Q: How can a minibinder grip an exposed strand, where backbone groups need hydrogen-bond partners and nonpolar side chains lie among charged ones? The target is a DUF306 domain-containing protein from Flavobacterium.

Target sequence: MTETPTQNINRVWMLVEFKDYKKEFFVEKKAFLDMTNSERASSKMGCNNLSFSYSINDSKSIQFSQGIATRMYCDDAMKLENDFLNEIPSIKNYKVEGHFLTLTSSNGEKMVFVAQDWD

Starting binder: NNLLKFLGEATMTITVLGRRYRVIIRREGDTVTIYAYLEGEKHPVLIVEFMTNTDDPRELRREVEEAIEFVIEQLEEMIEEEERQ

A: Binder strand 4 and the preceding loop pair with the backbone of target A69 and R71, while binder helix 1 covers target I68 and its neighbours. All structures here are predicted, and outcomes are inferred from them, never measured. Each trial modifies the best design so far, called the parent.

Q: Trial 1 makes the binder substitutions Y35->R, E49->H and A67->G. Y35, on strand 3, grazes target R71. E49, on strand 4, forms a salt bridge with that arginine and a backbone hydrogen bond with target A69. A67, in the helix, rests on target I68. What happens?

A: Predicted binding is reduced. H49 keeps the backbone bond but loses the salt bridge, R35 puts positive charge near target R71, and G67 scarcely reaches target I68. Any of these could contribute.

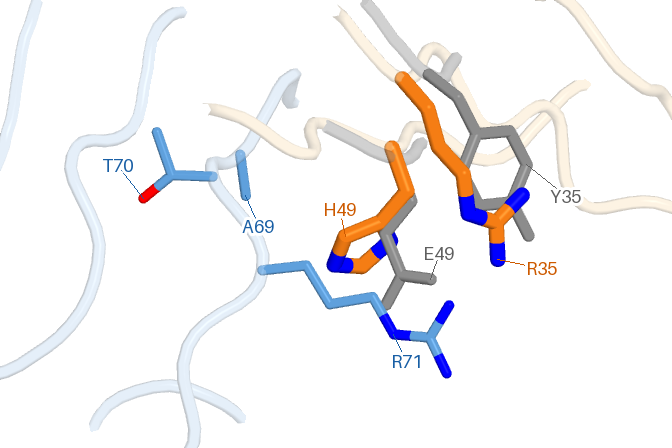
E49->H and Y35->R beside target A69, T70 and R71, with old side chains gray, new ones orange and target residues blue. Here and below, any dashes link polar atoms that lie close in one sampled model; the text follows the consensus of the predictions, so the two can differ.

Q: Trial 2 combines I47->W, E66->V and F70->L. Loop residue I47 lies against target R71 and bonds to its backbone. In the helix, E66 pairs with target R40 and touches I68, while F70 covers target N49, S51, I68, A69 and T70.

A: This scores far below the parent. No reliable bound arrangement emerges, so contacts cannot identify the cause.

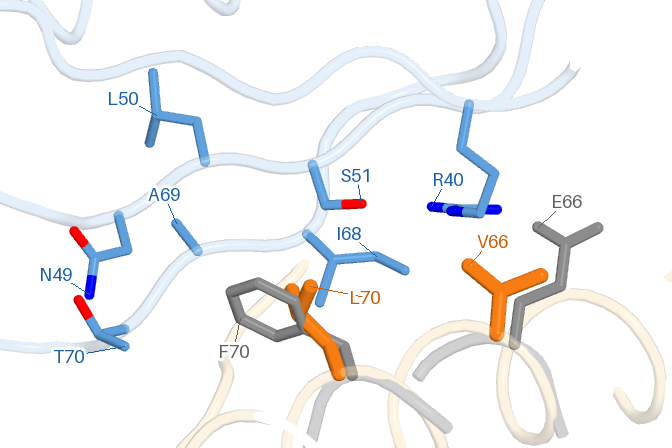
F70->L and E66->V, overlaid on the parent's pose, near target R40, N49, S51, I68 and T70.

Q: What about trial 3, with L46->N, V48->F and E49->I? Loop residue L46 brushes target T70, V48 on strand 4 contacts target A69 and T70, and E49 holds target R71.

A: Predicted binding is greatly reduced, and the binder's placement is uncertain. Phenylalanine might crowd the paired strands, but its effect is not isolated.

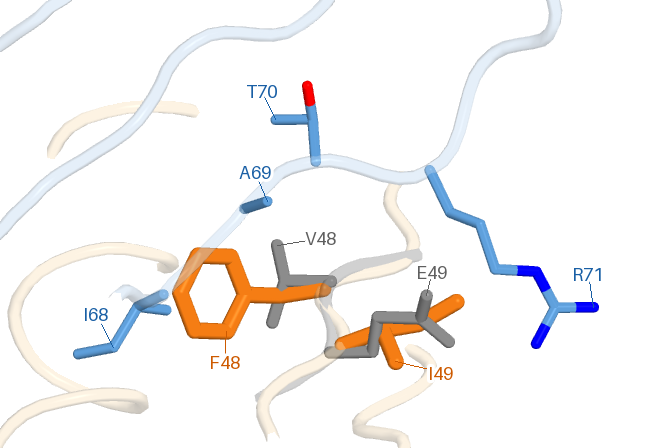
E49->I and V48->F, superimposed on the parent's pose, with target I68 through R71.

Q: Trial 4 tries I47->Y, V48->H and T52->Y. I47 and V48 line target A69 through R71, and loop residue T52 just reaches target Q66.

A: The set is predicted to diminish binding sharply, leaving no dependable pose. All these side chains grow, so crowding is one possibility.

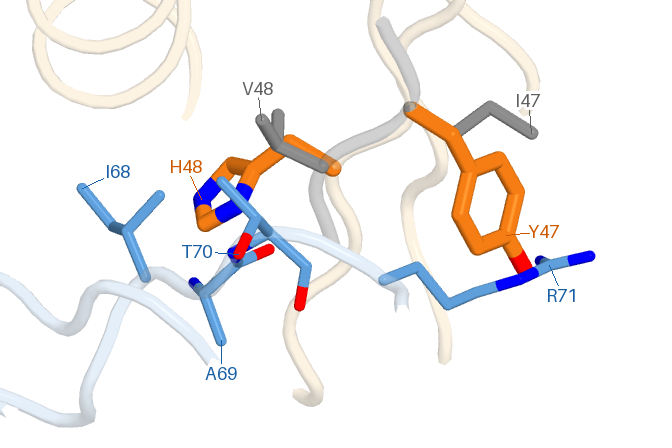
I47->Y and V48->H, placed on the parent's pose, beside target I68 through R71.

Q: Trial 5 makes E49->Q, E66->W and F70->T. The glutamates pair with target R71 and R40, respectively, and F70 spans the patch around target I68. How does it fare?

A: It scores far below the parent, with no convincing docked position. Losing both charges and a broad aromatic surface may remove too much at once.

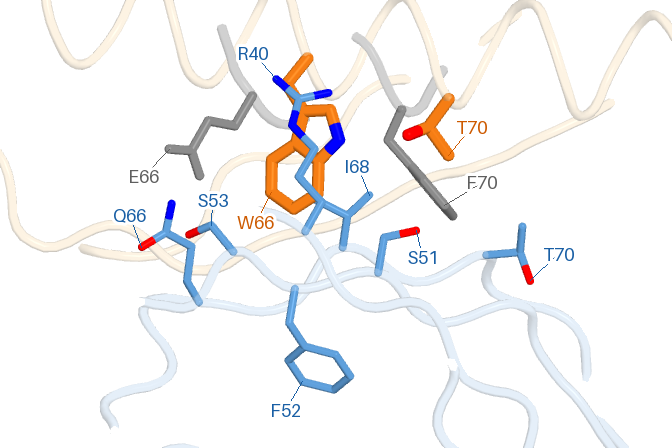
E66->W and F70->T with target R40, S51, F52, S53, Q66, I68 and T70.

Q: Trial 6 brings M51->I, R58->E and Q74->E. M51, on strand 4, skims target Q66 and G67. In the helix, R58 has no lasting target contact, and Q74 hydrogen-bonds to target N49 and touches T70.

A: Predicted binding is essentially unchanged, so the parent stays. E74 retains both partners, plausibly because glutamate can also accept a hydrogen bond. I51 brushes target Q66, and E58 remains unengaged.

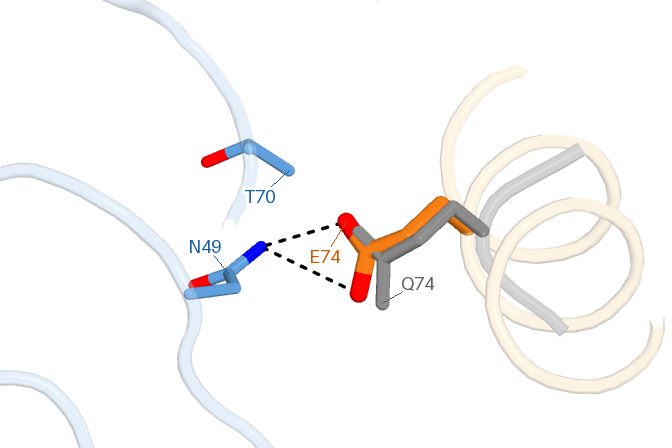
Q74->E beside target N49 and T70.

Q: Trial 7 is E49->I alone, replacing the partner of target R71 and A69. What follows?

A: Predicted binding is reduced. Isoleucine preserves the backbone bond and contacts both residues, and binder L46 settles against target T70. The salt bridge is gone, however, which suggests that nonpolar contact cannot replace the charge pair.

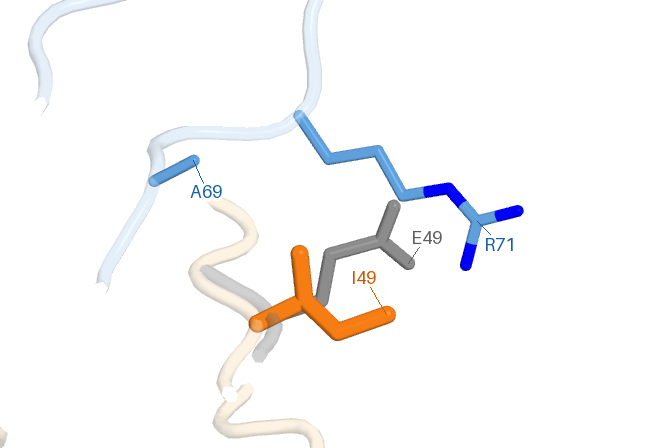
E49->I beside target A69 and R71.

Q: Trial 8 makes G8->P, in a loop with no persistent target contact. Does it matter?

A: It is predicted to boost binding, and this becomes the parent. P8 does not engage the target either, so contacts offer no explanation. Proline may stiffen the loop.

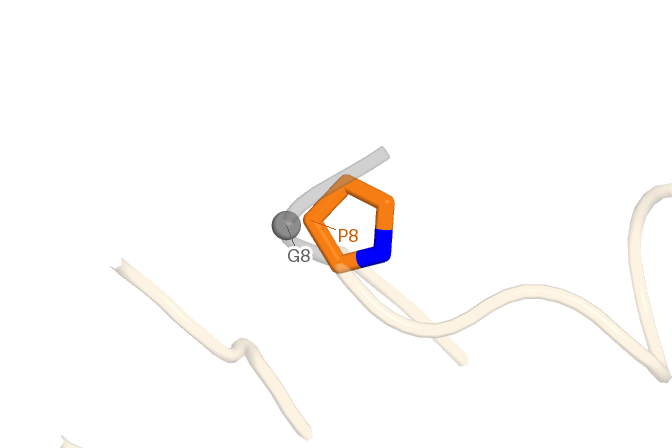
G8->P, with no target residue near enough to draw.

Q: Trial 9 combines V48->F, E49->D and A67->V. In this parent, V48 touches target T70, E49 holds target A69 and R71, and A67 meets target I68.

A: The variant scores far below the parent and cannot be placed reliably. Aspartate keeps the charge with less reach, while the other substitutions add bulk; either change might disturb the fit.

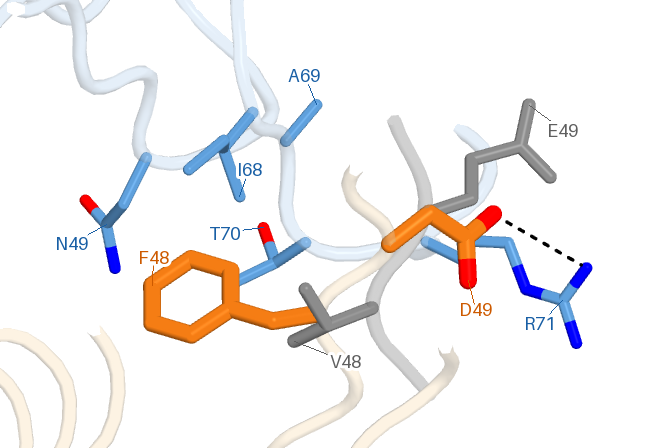
E49->D and V48->F with target N49 and I68 through R71.

Q: And trial 10, with L46->F, E49->D and F50->W? L46 rests on target T70, E49 pairs with target R71, and F50, on strand 4, leans against target I68.

A: Predicted binding is greatly reduced, without a trustworthy pose. Aspartate again arrives with larger neighbours, so its own effect remains unknown.

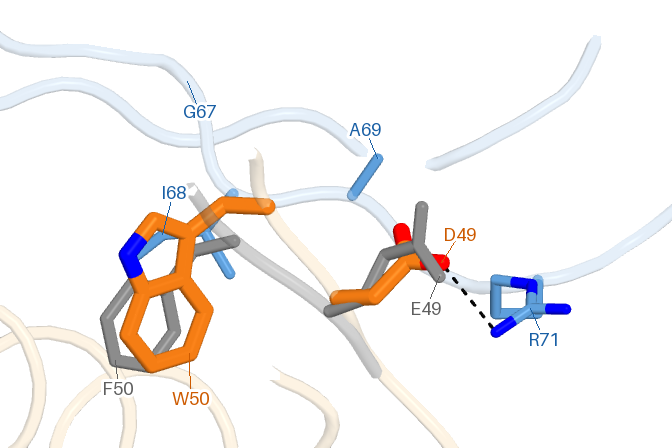
E49->D and F50->W near target G67, I68, A69 and R71.

Q: Trial 11 makes H43->E, F50->Q and E66->I. Loop residue H43 has no stable target contact. F50 and E66 both touch target I68, and E66 forms the salt bridge to target R40.

A: This scores above the parent, and all three substitutions carry forward. Q50 still contacts target I68, while I66 only grazes target R40, S53 and I68. Binder A67 also loses target I68, and F70 loses target A69. The R40 bridge appears dispensable here, but these thinner contacts do not explain the gain.

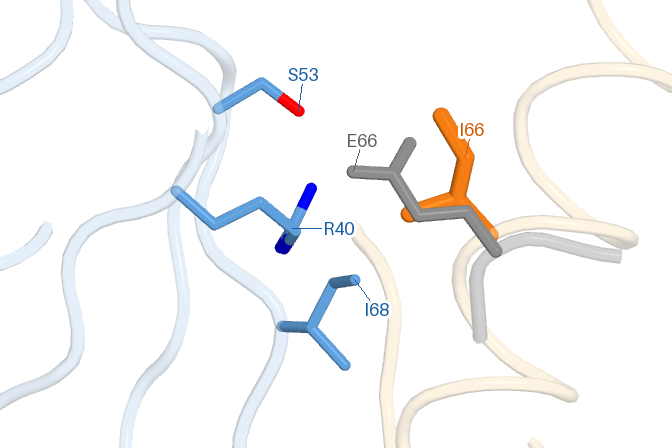
E66->I beside target R40, S53 and I68.

Q: Trial 12 introduces K5->G and D55->N in loops, and A36->P in strand 3. None of the old residues consistently touches the target.

A: Predicted binding is improved, giving a new parent. The new residues make no steady contact either, but binder M51 gains a backbone hydrogen bond with target G67. An indirect adjustment may extend the strand pairing, though no single substitution can take credit.

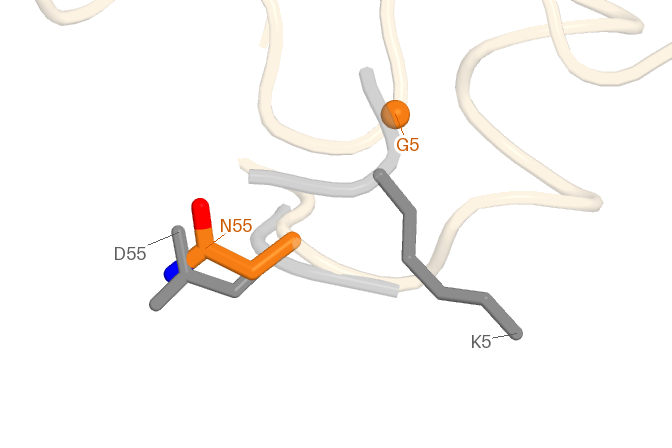
K5->G and D55->N, with no target residue within drawing range.

Q: Trial 13 tries T15->I, Q50->F and I66->A. T15, on strand 1, has no regular target partner, Q50 contacts target I68, and I66 skims target R40, S53 and I68.

A: It scores below the parent. F50 lies against target I68, A66 barely reaches it, and binder F70 adds target L50. The bond between M51 and target G67 disappears, which may account for the decline.

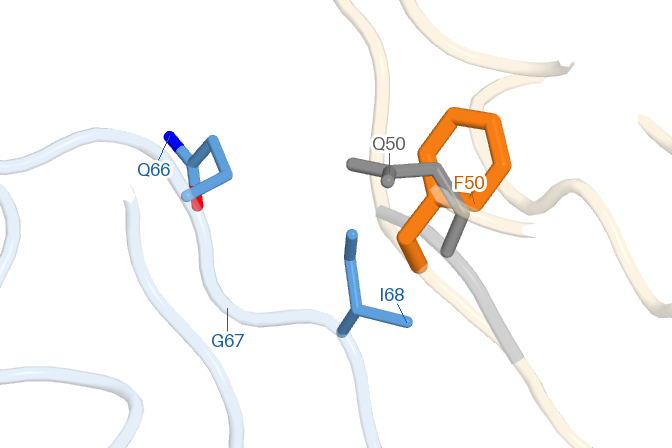
Q50->F with target Q66, G67 and I68.

Q: Trial 14 is N53->D, at a loop position that brushes target Q66. What does the charge do?

A: Predicted binding is about unchanged, and the parent is retained. Aspartate touches target Q66 just as lightly, probably too little to matter.

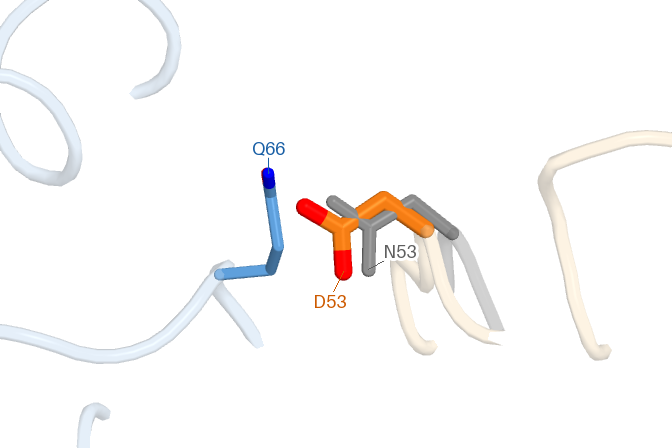
N53->D beside target Q66.

Q: Trial 15 pairs I47->Q with I66->F. I47 has backbone and packing contacts with target R71, while I66 lightly touches target R40, S53 and I68.

A: Together they are predicted to diminish binding greatly. Yet Q47 preserves the contacts with target R71, and F66 presses against target R40, F52, S53 and I68. The contacts leave this loss unexplained, and show that touching more of the target need not help.

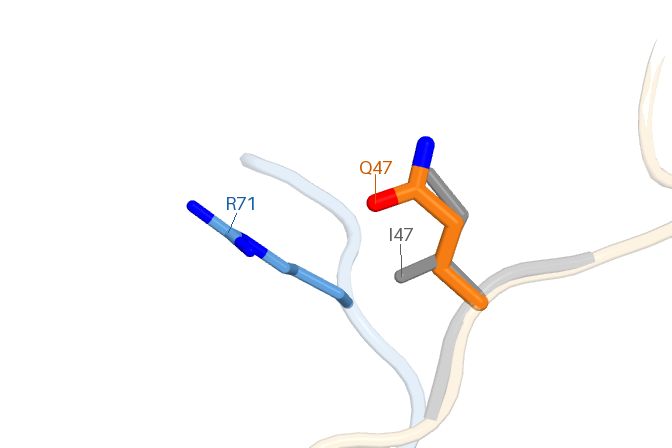
I47->Q beside target R71.

Q: Trial 16 makes E49->H, N53->Q and I66->V. E49 holds target A69 and R71, N53 grazes target Q66, and I66 sits loosely by target R40, S53 and I68.

A: Predicted binding is sharply reduced. Q53 meets target Q66 more fully and V66 brushes target I68, but H49 keeps only its backbone bond, and M51 loses its bond to target G67. Weakening both the charge pairing and the strand pairing is a plausible cause.

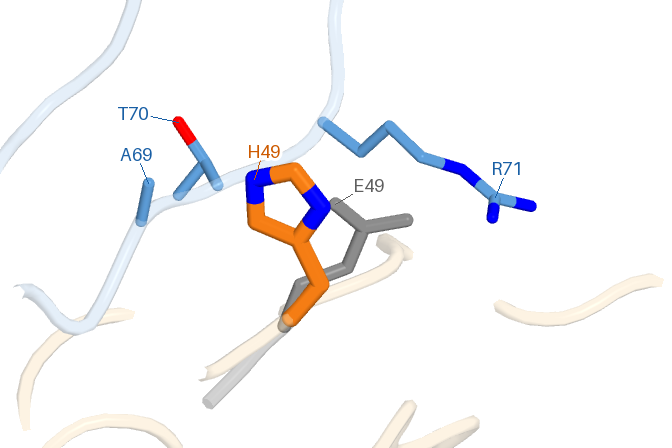
E49->H with target A69, T70 and R71.

Q: How about trial 17, with I47->F, N53->E and I66->M? I47 lies along target R71, while N53 and I66 make their light contacts around target Q66 and I68.

A: The result scores far below the parent. F47 keeps the contacts with target R71, E53 hydrogen-bonds to target Q66, and M66 skims target S53 and I68. M51 again loses its backbone bond to target G67, perhaps outweighing the new bond.

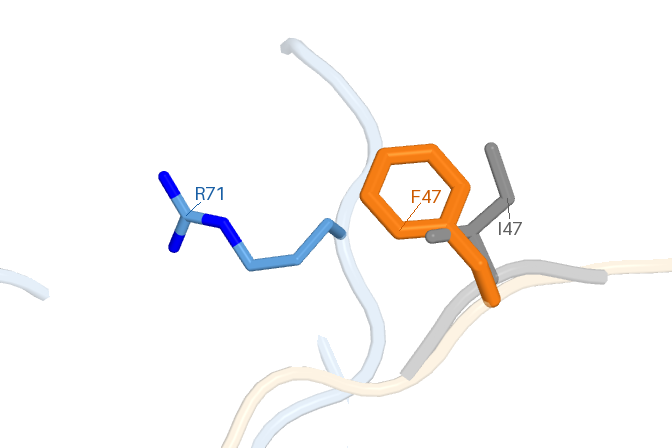
I47->F beside target R71.

Q: Trial 18 makes L7->S in a loop and I25->L in strand 2. Neither position has a lasting target contact.

A: The pair is predicted to boost binding and is carried forward. Neither new residue engages the target, so any benefit presumably acts through the binder's own fold.

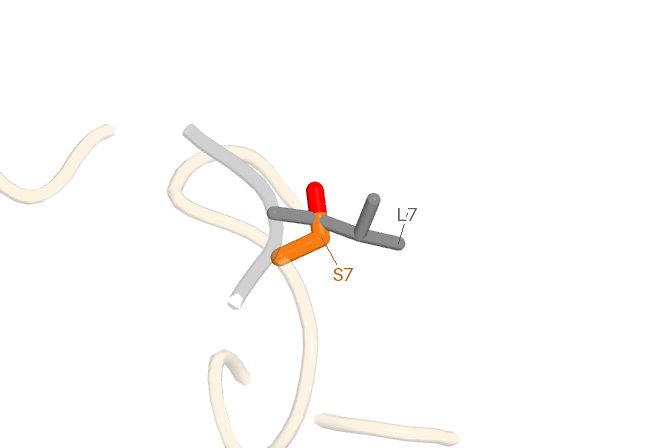
L7->S, with no target residue close enough to show.

Q: Trial 19 combines M51->Y and F70->Q. M51 lies against target Q66 and G67, bonding to the latter's backbone, and F70 covers target N49, S51, I68 and T70.

A: Predicted binding is greatly reduced, and no pose is well supported. Replacing the broad ring with a polar amide may be costly, although Y51 could also be responsible.

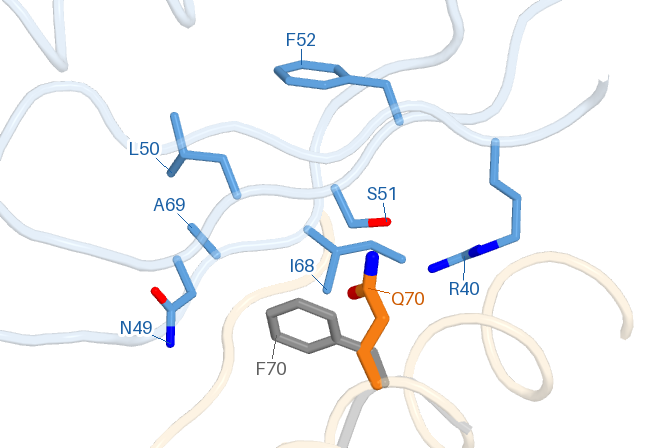
F70->Q, overlaid on the parent's pose, near target N49, S51, I68 and A69.

Q: Which design comes out best overall?

A: The one from trial 18, which scores far above the start and has a confidently predicted interface. It carries K5->G, L7->S, G8->P, I25->L, A36->P, H43->E, F50->Q, D55->N and E66->I.

Final binder: NNLLGFSPEATMTITVLGRRYRVILRREGDTVTIYPYLEGEKEPVLIVEQMTNTNDPRELRREVEIAIEFVIEQLEEMIEEEERQ

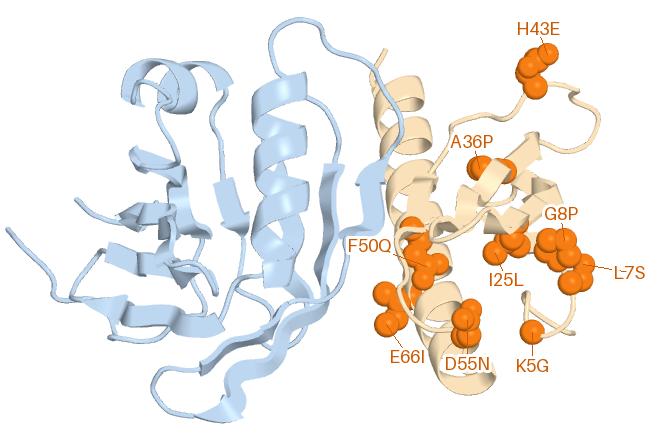
The whole final complex, with the target pale blue, the binder pale orange and side chains that differ from the start as orange spheres.

Q: What does this target want from a binder?

A: The predictions favor backbone pairing from binder I47, E49 and M51 to target R71, A69 and G67, respectively. The clearest side-chain preference is glutamate at binder position 49, within reach of target R71. Around it they favor keeping the aliphatic I47 and V48, with Q50 and a small A67 against target I68, aromatic F70 across the adjoining patch, and a hydrogen-bonding side chain at binder position 74 for target N49. These preferences are less certain because they come from combined substitutions.

The predictions argue against removing the charge of binder E49 and, more tentatively, against bulky rings at binder positions 47 and 48 or giving up F70. A salt bridge to target R40 appears optional. Most retained substitutions lie outside the interface, so the predictions favor preserving the paired strand while refining the fold that presents it.